User: The target is the adaptor protein ClpS core domain-containing protein.

Target sequence: MTVKVANKVETSSTVFQPKKYNVVFHNDNKTTMEFVMQLLVYIYDYDASSAYNTMMEVHERGAKIVGSYTKEIAESKQSKSVQLAINNGYPDFKVTVEES

Starting nanobody sequence: ELQLVESGGGLVQAGGSLTVSCAASGRSISDVNMAWSRQAPGKERELVAGITLLGSIHYADTVKGRFTISRDNAKNTLYLQMNSLKPEDTAMYYCAASYFVPGFDFENADYWGQGTQVTVSG

Computed backbone of the complex, before any changes:
């Protein structure tokens, strides 16, 4: 007969930290500022000020990391961003997922 | 969660003016796209005016030049100033908000108010 002691639930001091992936927006001359800002707010939870600044960096620098997530989340956000862009007439809008 | 409450509706004579307001709570309106839509009896809801995050504005052809949409981010309030009112402007006026409205498409907006009635008599 085995007596089970109630297991103590411990939070390890070494927290599991899954690998992070960067979602990157790339500039193109067709996708409007309004559309990029709306994506940043809608999908990436930006406020308006941060969305404007990030959109301007995409324009000025050619590309910008817009968020860092686990692989599954980064790929989901990237896919949704591209799908919305295609569906709204911006098939050349490029979003990549890059290991950080 | 964003909540929207319209006010300011009422009865007005044709040719008159009226301002309706939409007070938002739970979130800053600076972070959303907003619109006024209206529904007259027996008709589908239609967009009257919209304003985006970046401040772009669209008006329905039937109200252009007569109505003005604006917002006051400090008061968290959206406005519609209606001038030169006509009997055909009689409708329930709804405030709407959404994070994503490509082409001013508020048909499936995330948030709606209860509406405020505007009645224009000749």
């Amino acid at each position: 007969m085995t007596v089970k002691v109630a297991n103590k639930v411990e939070t390890s001091s070494t927290v599991f930290q899954p690998k992070k992936y960067n979602v990157v927006f790339h500039n193109d001359n067709k996708t409007t500022m309004e559309f990029v800002m709306q994506l940043l707010v809608y999908i990436y939870d930006y406020d308006a000020s941060s969305a404007y600044n990030t959109m301007m960096e995409v324009h000025e620098r050619g590309a910008k990391i817009v968020g860092s997530y686990t692989k599954e989340i980064a790929e989901s956000k990237q896919s949704k961003s591209v799908q919305l862009a295609i569906n709204n007439g911006y098939p050349d809008f490029k979003v990549t997922v890059e290991e950080s | 969660e964003l909540q929207l409450v319209e006010s300011g509706g009422g009865l007005v004579q044709a040719g008159g003016s009226l301002t309706v307001s939409c007070a938002a709570s739970g979130r800053s309106i600076s972070d959303v796209n907003m619109a006024w839509s209206r529904q007259a009896p027996g008709k589908e809801r239609e967009l009257v005016a919209g304003i985006t995050l970046l401040g772009s504005i669209h008006y329905a052809d039937t109200v252009k030049g007569r109505f003005t949409i604006s917002r006051d981010n400090a008061k968290n309030t959206l406005y519609l100033q209606m001038n030169s009112l006509k009997p055909e402007d009689t409708a329930m006026y709804y405030c709407a908000a959404s994070y994503f409205v490509p082409g001013f498409d508020f048909e499936n907006a995330d948030y709606w108010g209860q509406g405020t009635q505007v009645t224009v008599s000749g």

Advisor: Every binding outcome here, like every structure, comes from a prediction of the interface and not from a measurement.

User: What does Y99H do in the binder's CDR3, with residues numbered sequentially along each chain?

Advisor: Y99H is expected to give a weaker binder. The binder's Tyr99 lies against Val41 and Tyr42 on a target helix, whereas histidine only grazes the target's Gln38 and Tyr42. In CDR2, Leu53 also loses the target's Gln38, and Leu54 loses the target's Tyr52. In this setting, the smaller ring seems to loosen the fit beyond its own site. The starting sequence remains the working design.

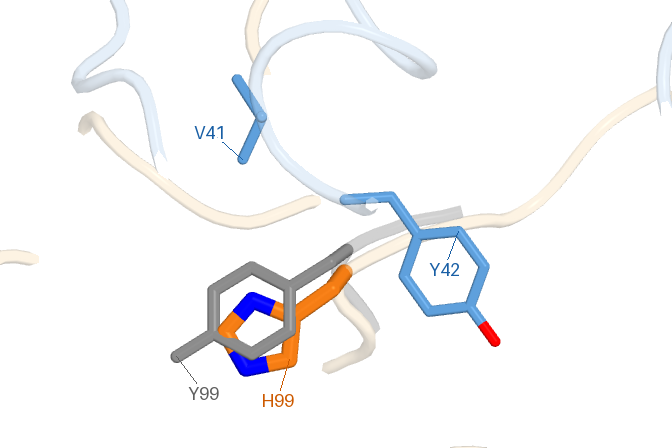
Y99H is shown with the old side chain in gray, the new one in orange, and the target's Val41 and Tyr42 in blue. Dashes in these pictures mark polar contacts in a single prediction; the text follows the consensus of the predictions, so the two can differ.

User: What about D31K in CDR1?

Advisor: Predicted affinity is lower, so the mutation is dropped. The binder's Asp31 rests against the target's Asp47 and hydrogen-bonds to the backbone of Ala48. Lysine trades these for contact with the target's Val41 and a salt bridge to Asp45. Meanwhile, the binder's Leu53 and Tyr99 lose the target's Gln38 and Val41, respectively. The new charge pair apparently does not repay what is lost.

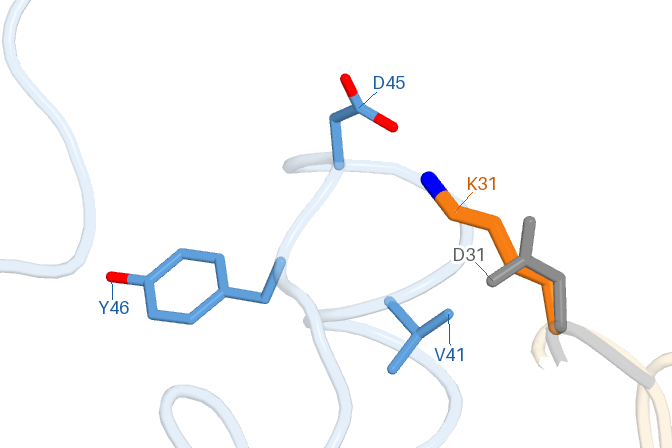
D31K is shown near the target's Val41, Asp45 and Tyr46, with the old binder superimposed on the new pose.

User: How does S56Q in CDR2 fare?

Advisor: It is predicted to be strongly deleterious and is not kept. The binder's Ser56 only brushes the target's Glu34, and with glutamine the candidate cannot be reliably placed on the target. So slight an original contact does not explain so large a loss.

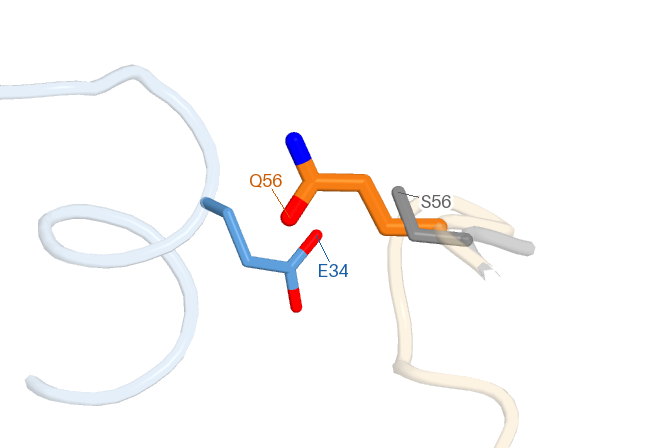
S56Q is shown beside the target's Glu34.

User: And F100V in CDR3?

Advisor: The predicted effect is negative. The binder's Phe100 sits among the target's Phe35, Gln38, Leu39, Tyr42 and Leu84, a largely hydrophobic patch formed by helices. Valine is also hydrophobic but may be too short to cover it, although the candidate's placement is too uncertain to confirm this. The working design is unchanged.

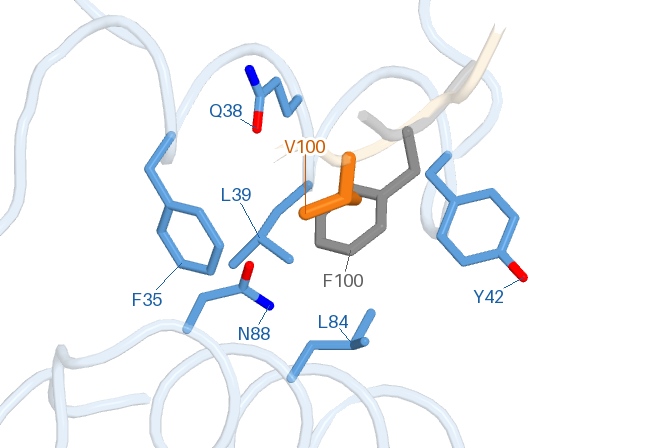
F100V is shown with the target's Phe35, Gln38, Leu39, Tyr42, Leu84 and Asn88.

User: What happens with L54M/F100I, which changes CDR2 and CDR3 together?

Advisor: This candidate is expected to be a stronger binder and becomes the working design. The binder's Leu54 touches the target's Glu34, Met37 and Tyr52. The longer, more flexible methionine keeps Glu34 and Met37, exchanges Tyr52 for the target's Met33 and Met55, and hydrogen-bonds to Glu34 through its backbone.

The binder's Ile100 retains the target's Gln38, Leu39 and Tyr42 but not Phe35 or Leu84 in this model. Elsewhere, the binder's Asn33 gains a hydrogen bond to the target's Gln38, while the binder's Asp31, Leu53 and Pro102 ease away from the target's Asp47, Val41 and Asn88, respectively. Both new side chains plausibly suit their mostly nonpolar surroundings, but they arrive together, so neither can be given the credit.

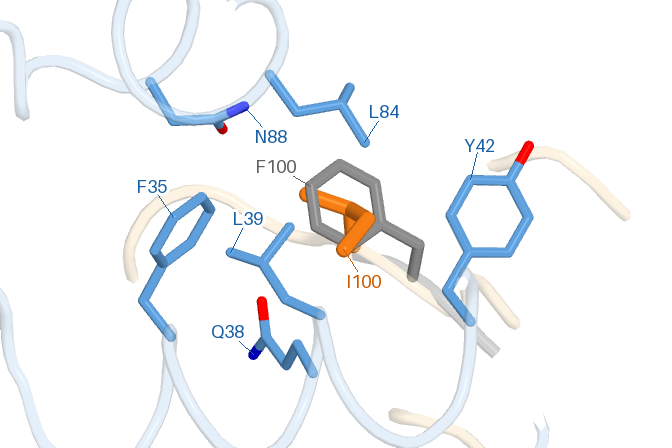
F100I is shown with the target's Phe35, Gln38, Leu39, Tyr42, Leu84 and Asn88.

User: On that background, what does Y99I do?

Advisor: Predicted affinity is much lower, and Tyr99 stays. Like tyrosine, isoleucine touches the target's Val41 and Tyr42. However, the binder's Asn33 loses its hydrogen bond to the target's Gln38, and the binder's Thr52 loses its packing against the target's Glu34, although Asp31 in CDR1 regains the target's Asp47. A branched side chain in place of a flat ring may shift how the other loops sit.

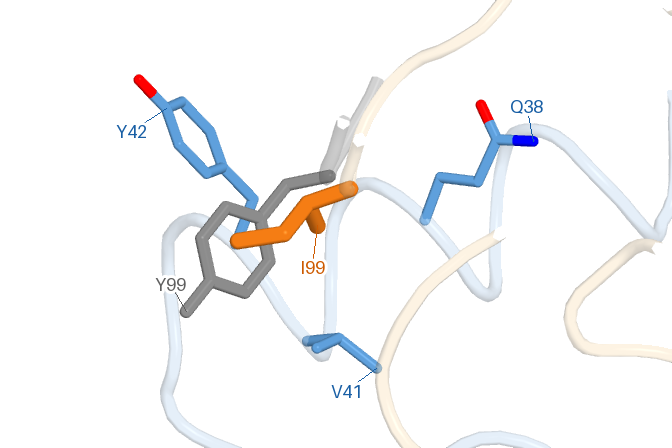
Y99I is shown against the target's Gln38, Val41 and Tyr42.

User: What is predicted for L53R/I100D, in CDR2 and CDR3?

Advisor: The predicted effect is strongly negative, so neither mutation is carried forward. The binder's Leu53 lies against the target's Met37 and Gln38, with a backbone hydrogen bond to Glu34, while the binder's Ile100 covers the target's Gln38, Leu39 and Tyr42. No dependable binding arrangement emerges for the candidate. Burying charges against these surfaces is probably costly because they must shed water, but the two effects cannot be separated.

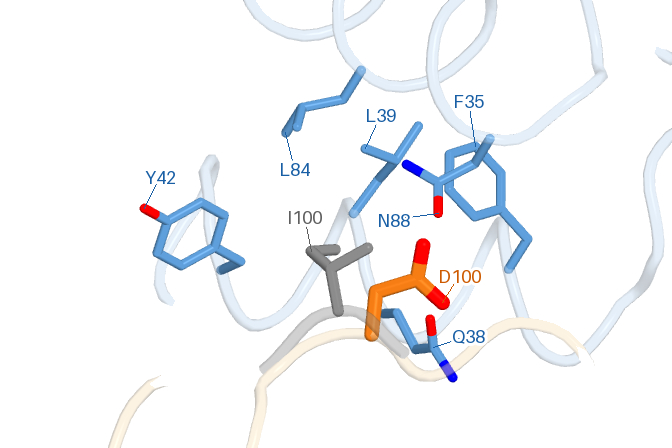
I100D is shown with the target's Phe35, Gln38, Leu39, Tyr42, Leu84 and Asn88, with the candidate superimposed on the earlier design's pose.

User: How about Y99K?

Advisor: That candidate is expected to be a much weaker binder and is set aside. The tyrosine ring that meets the target's Val41 and Tyr42 gives way to a flexible, charged chain, and the binder's position becomes uncertain. Lysine probably offers those residues a poor substitute for a ring.

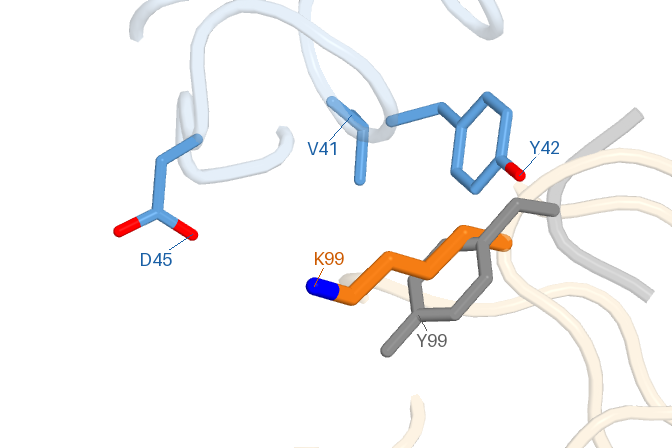
Y99K is shown near the target's Val41, Tyr42 and Asp45.

User: What does D31E do?

Advisor: It is predicted to be neutral, so the working design keeps Asp31. There, aspartate touches the target's Val41 and hydrogen-bonds to the backbone of Ala48. Glutamate preserves the charge and the Val41 contact but lacks the hydrogen bond, which suggests that this bond contributes little.

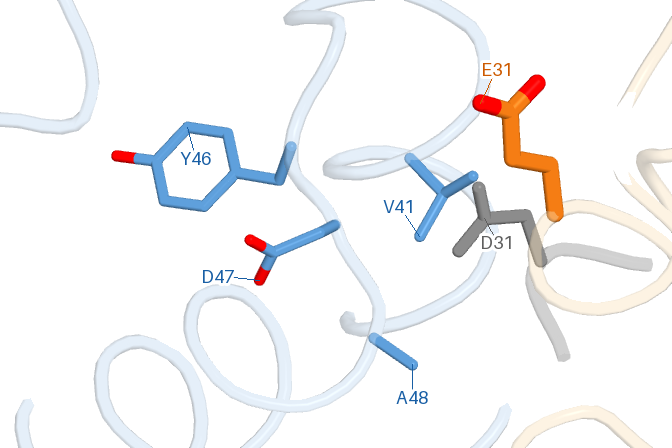
D31E is shown with the target's Val41, Tyr46, Asp47 and Ala48.

User: And P102V in CDR3?

Advisor: P102V is predicted to be beneficial and joins L54M/F100I in the working design. The binder's Pro102 only skims the target's Asn88, whereas valine settles against both Asn88 and Phe35. The binder's Met54 also picks up the target's Tyr52. A compact hydrophobic branch seems to suit this edge of the patch, and removing proline's backbone constraint may help the loop adjust.

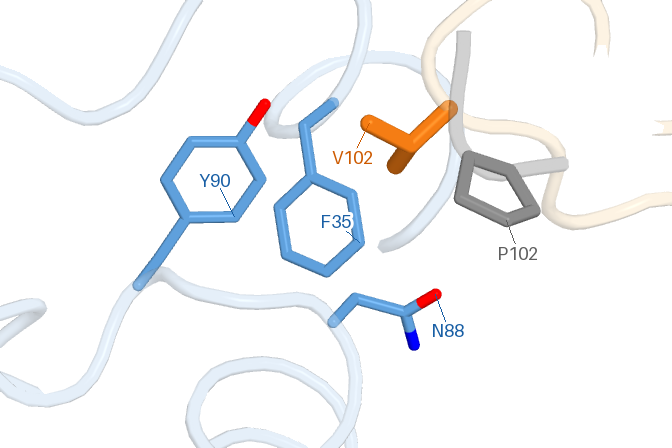
P102V is shown beside the target's Phe35, Asn88 and Tyr90.

User: What is the outcome of N33H in CDR1?

Advisor: Predicted affinity is far lower, and Asn33 is retained. Asparagine hydrogen-bonds to the target's Gln38, while the histidine candidate cannot be placed with confidence. Histidine can form hydrogen bonds too, but its bulkier ring may not fit the geometry that the small amide satisfies.

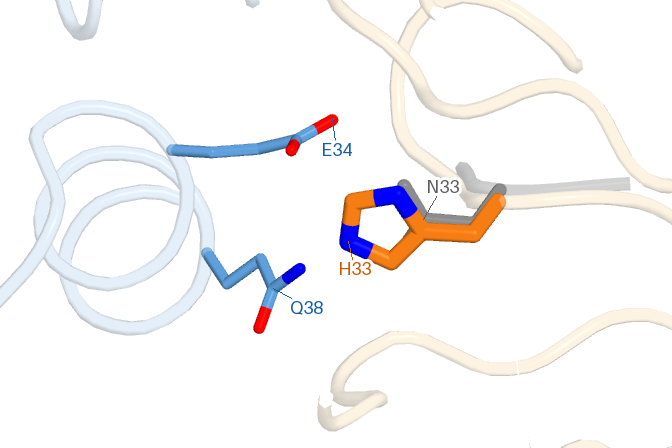
N33H is shown with the target's Glu34 and Gln38.

User: How does V102F compare with the working design?

Advisor: It is expected to be a weaker binder, so Val102 stays. Phenylalanine keeps valine's contact with the target's Asn88 but loses Phe35. The binder's Ile100, which reaches that same Phe35 in the current working design, loses it too. The large ring may keep CDR3 from settling closely.

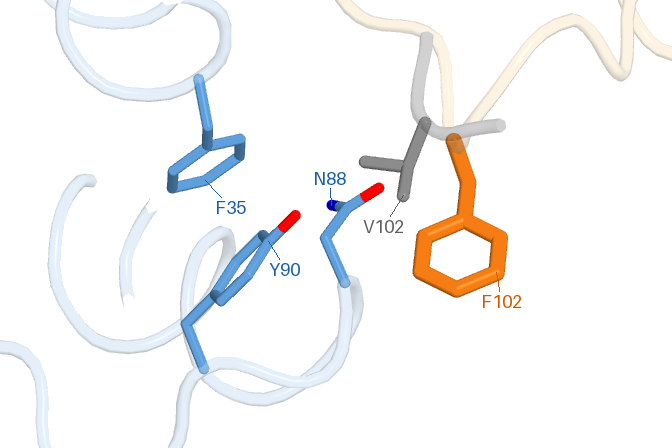
V102F is shown near the target's Phe35, Asn88 and Tyr90.

User: What about T52Y in the binder's CDR2?

Advisor: This mutation is predicted to be strongly deleterious and is discarded. The binder's Thr52 both touches and hydrogen-bonds to the target's Glu34, and tyrosine keeps only the touch. The binder's Asp31 and Leu53 gain the target's Val41 but lose Ala48 and Met37, respectively, and the binder's Tyr99 loses Val41. Tyrosine's hydroxyl probably sits too far out to replace threonine's, and its bulk may displace neighboring residues.

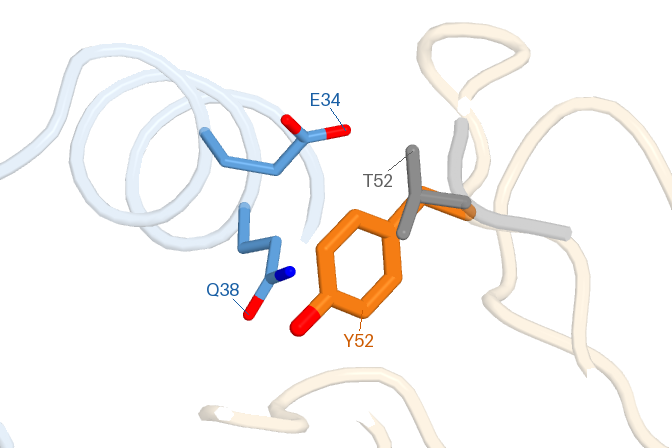
T52Y is shown with the target's Glu34 and Gln38.

User: What does D31S/S56Q do across CDR1 and CDR2?

Advisor: Predicted affinity is about the same, and the working design stands. Ser31 gives up aspartate's hydrogen bond to the target's Ala48 and only grazes Val41, while Gln56, like serine, hardly meets the target's Glu34. The binder's Leu53 gains the target's Val41 and a backbone hydrogen bond to Glu34, but the binder's Met54 and Tyr99 lose the target's Tyr52 and Val41, respectively. These changes may cancel out. The large penalty for S56Q alone does not recur, and either D31S or the changed background could be responsible.

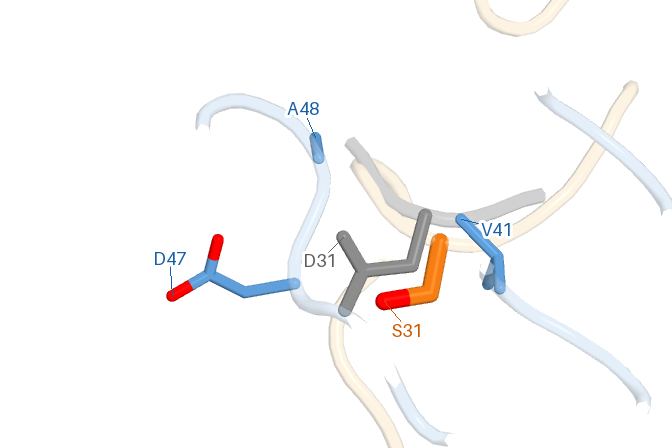
D31S is shown beside the target's Val41, Asp47 and Ala48.

User: What does Y99H do in the current working design?

Advisor: Here the predicted effect is positive, and Y99H is carried forward. Histidine keeps tyrosine's contact with the target's Tyr42 and releases Val41, which the binder's Asp31 and Leu53 now touch. The binder's Ile100 also reaches the target's Leu84. In exchange, the binder loses the hydrogen bonds from its Asp31 to the target's Ala48 and its Met54 backbone to Glu34, along with its Val102 contact with the target's Phe35.

The same mutation is predicted to be deleterious in the starting sequence. With positions 54, 100 and 102 changed, the smaller ring may let its neighbors settle closer, so its value appears to depend on the residues around it.

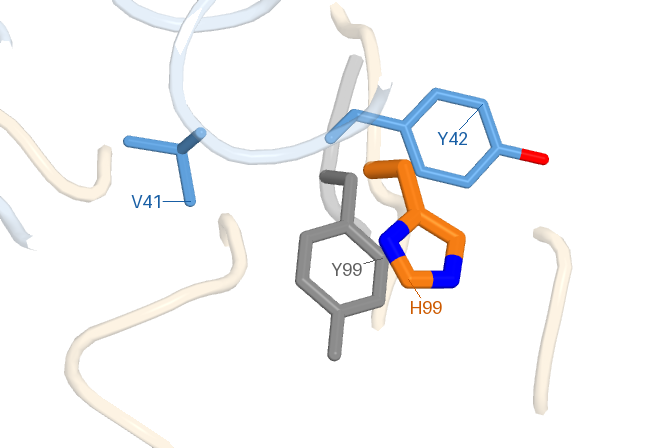
Y99H is shown against the target's Val41 and Tyr42.

User: How does L53G in CDR2 fare?

Advisor: The candidate is expected to be a much weaker binder, so the working design keeps Leu53. Leucine rests against the target's Gln38 and Val41, whereas glycine, having no side chain, makes no lasting contact with the target. The binder's neighboring Thr52 and Met54 also lose their packing against the target's Glu34. Removing the leucine probably leaves this stretch of helix uncovered, and glycine's flexibility may loosen the rest of the loop.

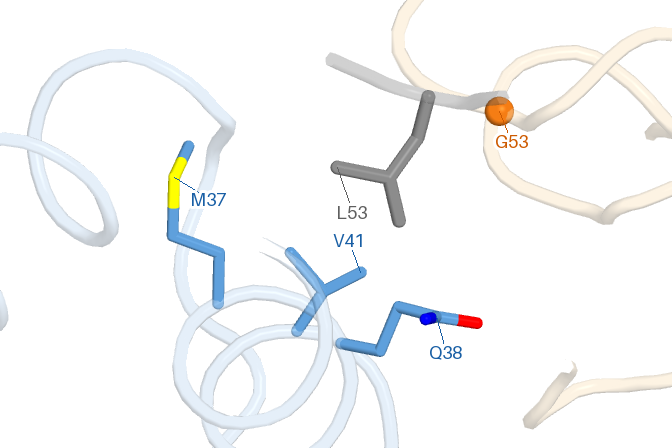
L53G is shown with the target's Met37, Gln38 and Val41.

User: Which design is best overall?

Advisor: It is L54M/Y99H/F100I/P102V, which has a confidently modelled interface and is expected to be a much stronger binder than the start.

Final sequence: ELQLVESGGGLVQAGGSLTVSCAASGRSISDVNMAWSRQAPGKERELVAGITLMGSIHYADTVKGRFTISRDNAKNTLYLQMNSLKPEDTAMYYCAASHIVVGFDFENADYWGQGTQVTVSG

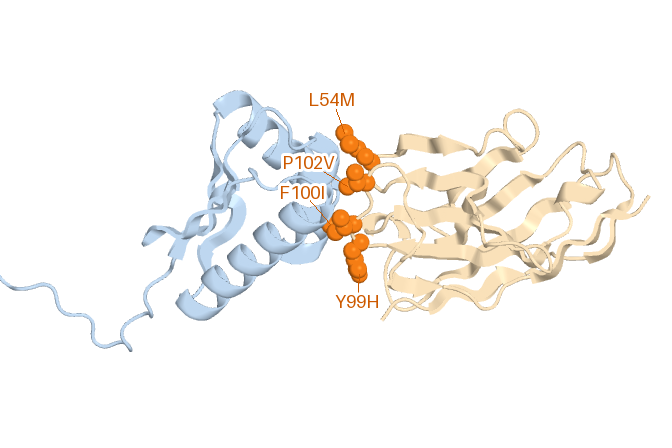
The whole final complex is shown with the target in pale blue, the binder in pale orange, and the side chains that differ from the start as orange spheres.

User: What does this target want from a binder?

Advisor: The predictions favor closely fitted nonpolar side chains around hydrogen bonds to the target's Glu34 and Gln38. The binder supplies those bonds through the small polar Thr52 to Glu34, and through Asn33 and the Val101 backbone to Gln38.

In CDR3, they favor a substantial hydrophobic residue at 100, where isoleucine covers the target's Phe35, Gln38, Leu39, Tyr42 and Leu84, and a compact valine at 102 beside the target's Asn88. Position 99 does best with a ring against the target's Tyr42, with histidine preferred only in the later background. In CDR2, the nonpolar Leu53 and Met54 cover the target's helix from Glu34 to Val41, though Met54 is supported only together with Ile100.

The predictions disfavor added bulk at binder positions 33 and 52, phenylalanine at 102, glycine at 53, valine at 100, isoleucine or lysine at 99, and paired charges at 53 and 100. Position 31 is more tolerant, though not of lysine.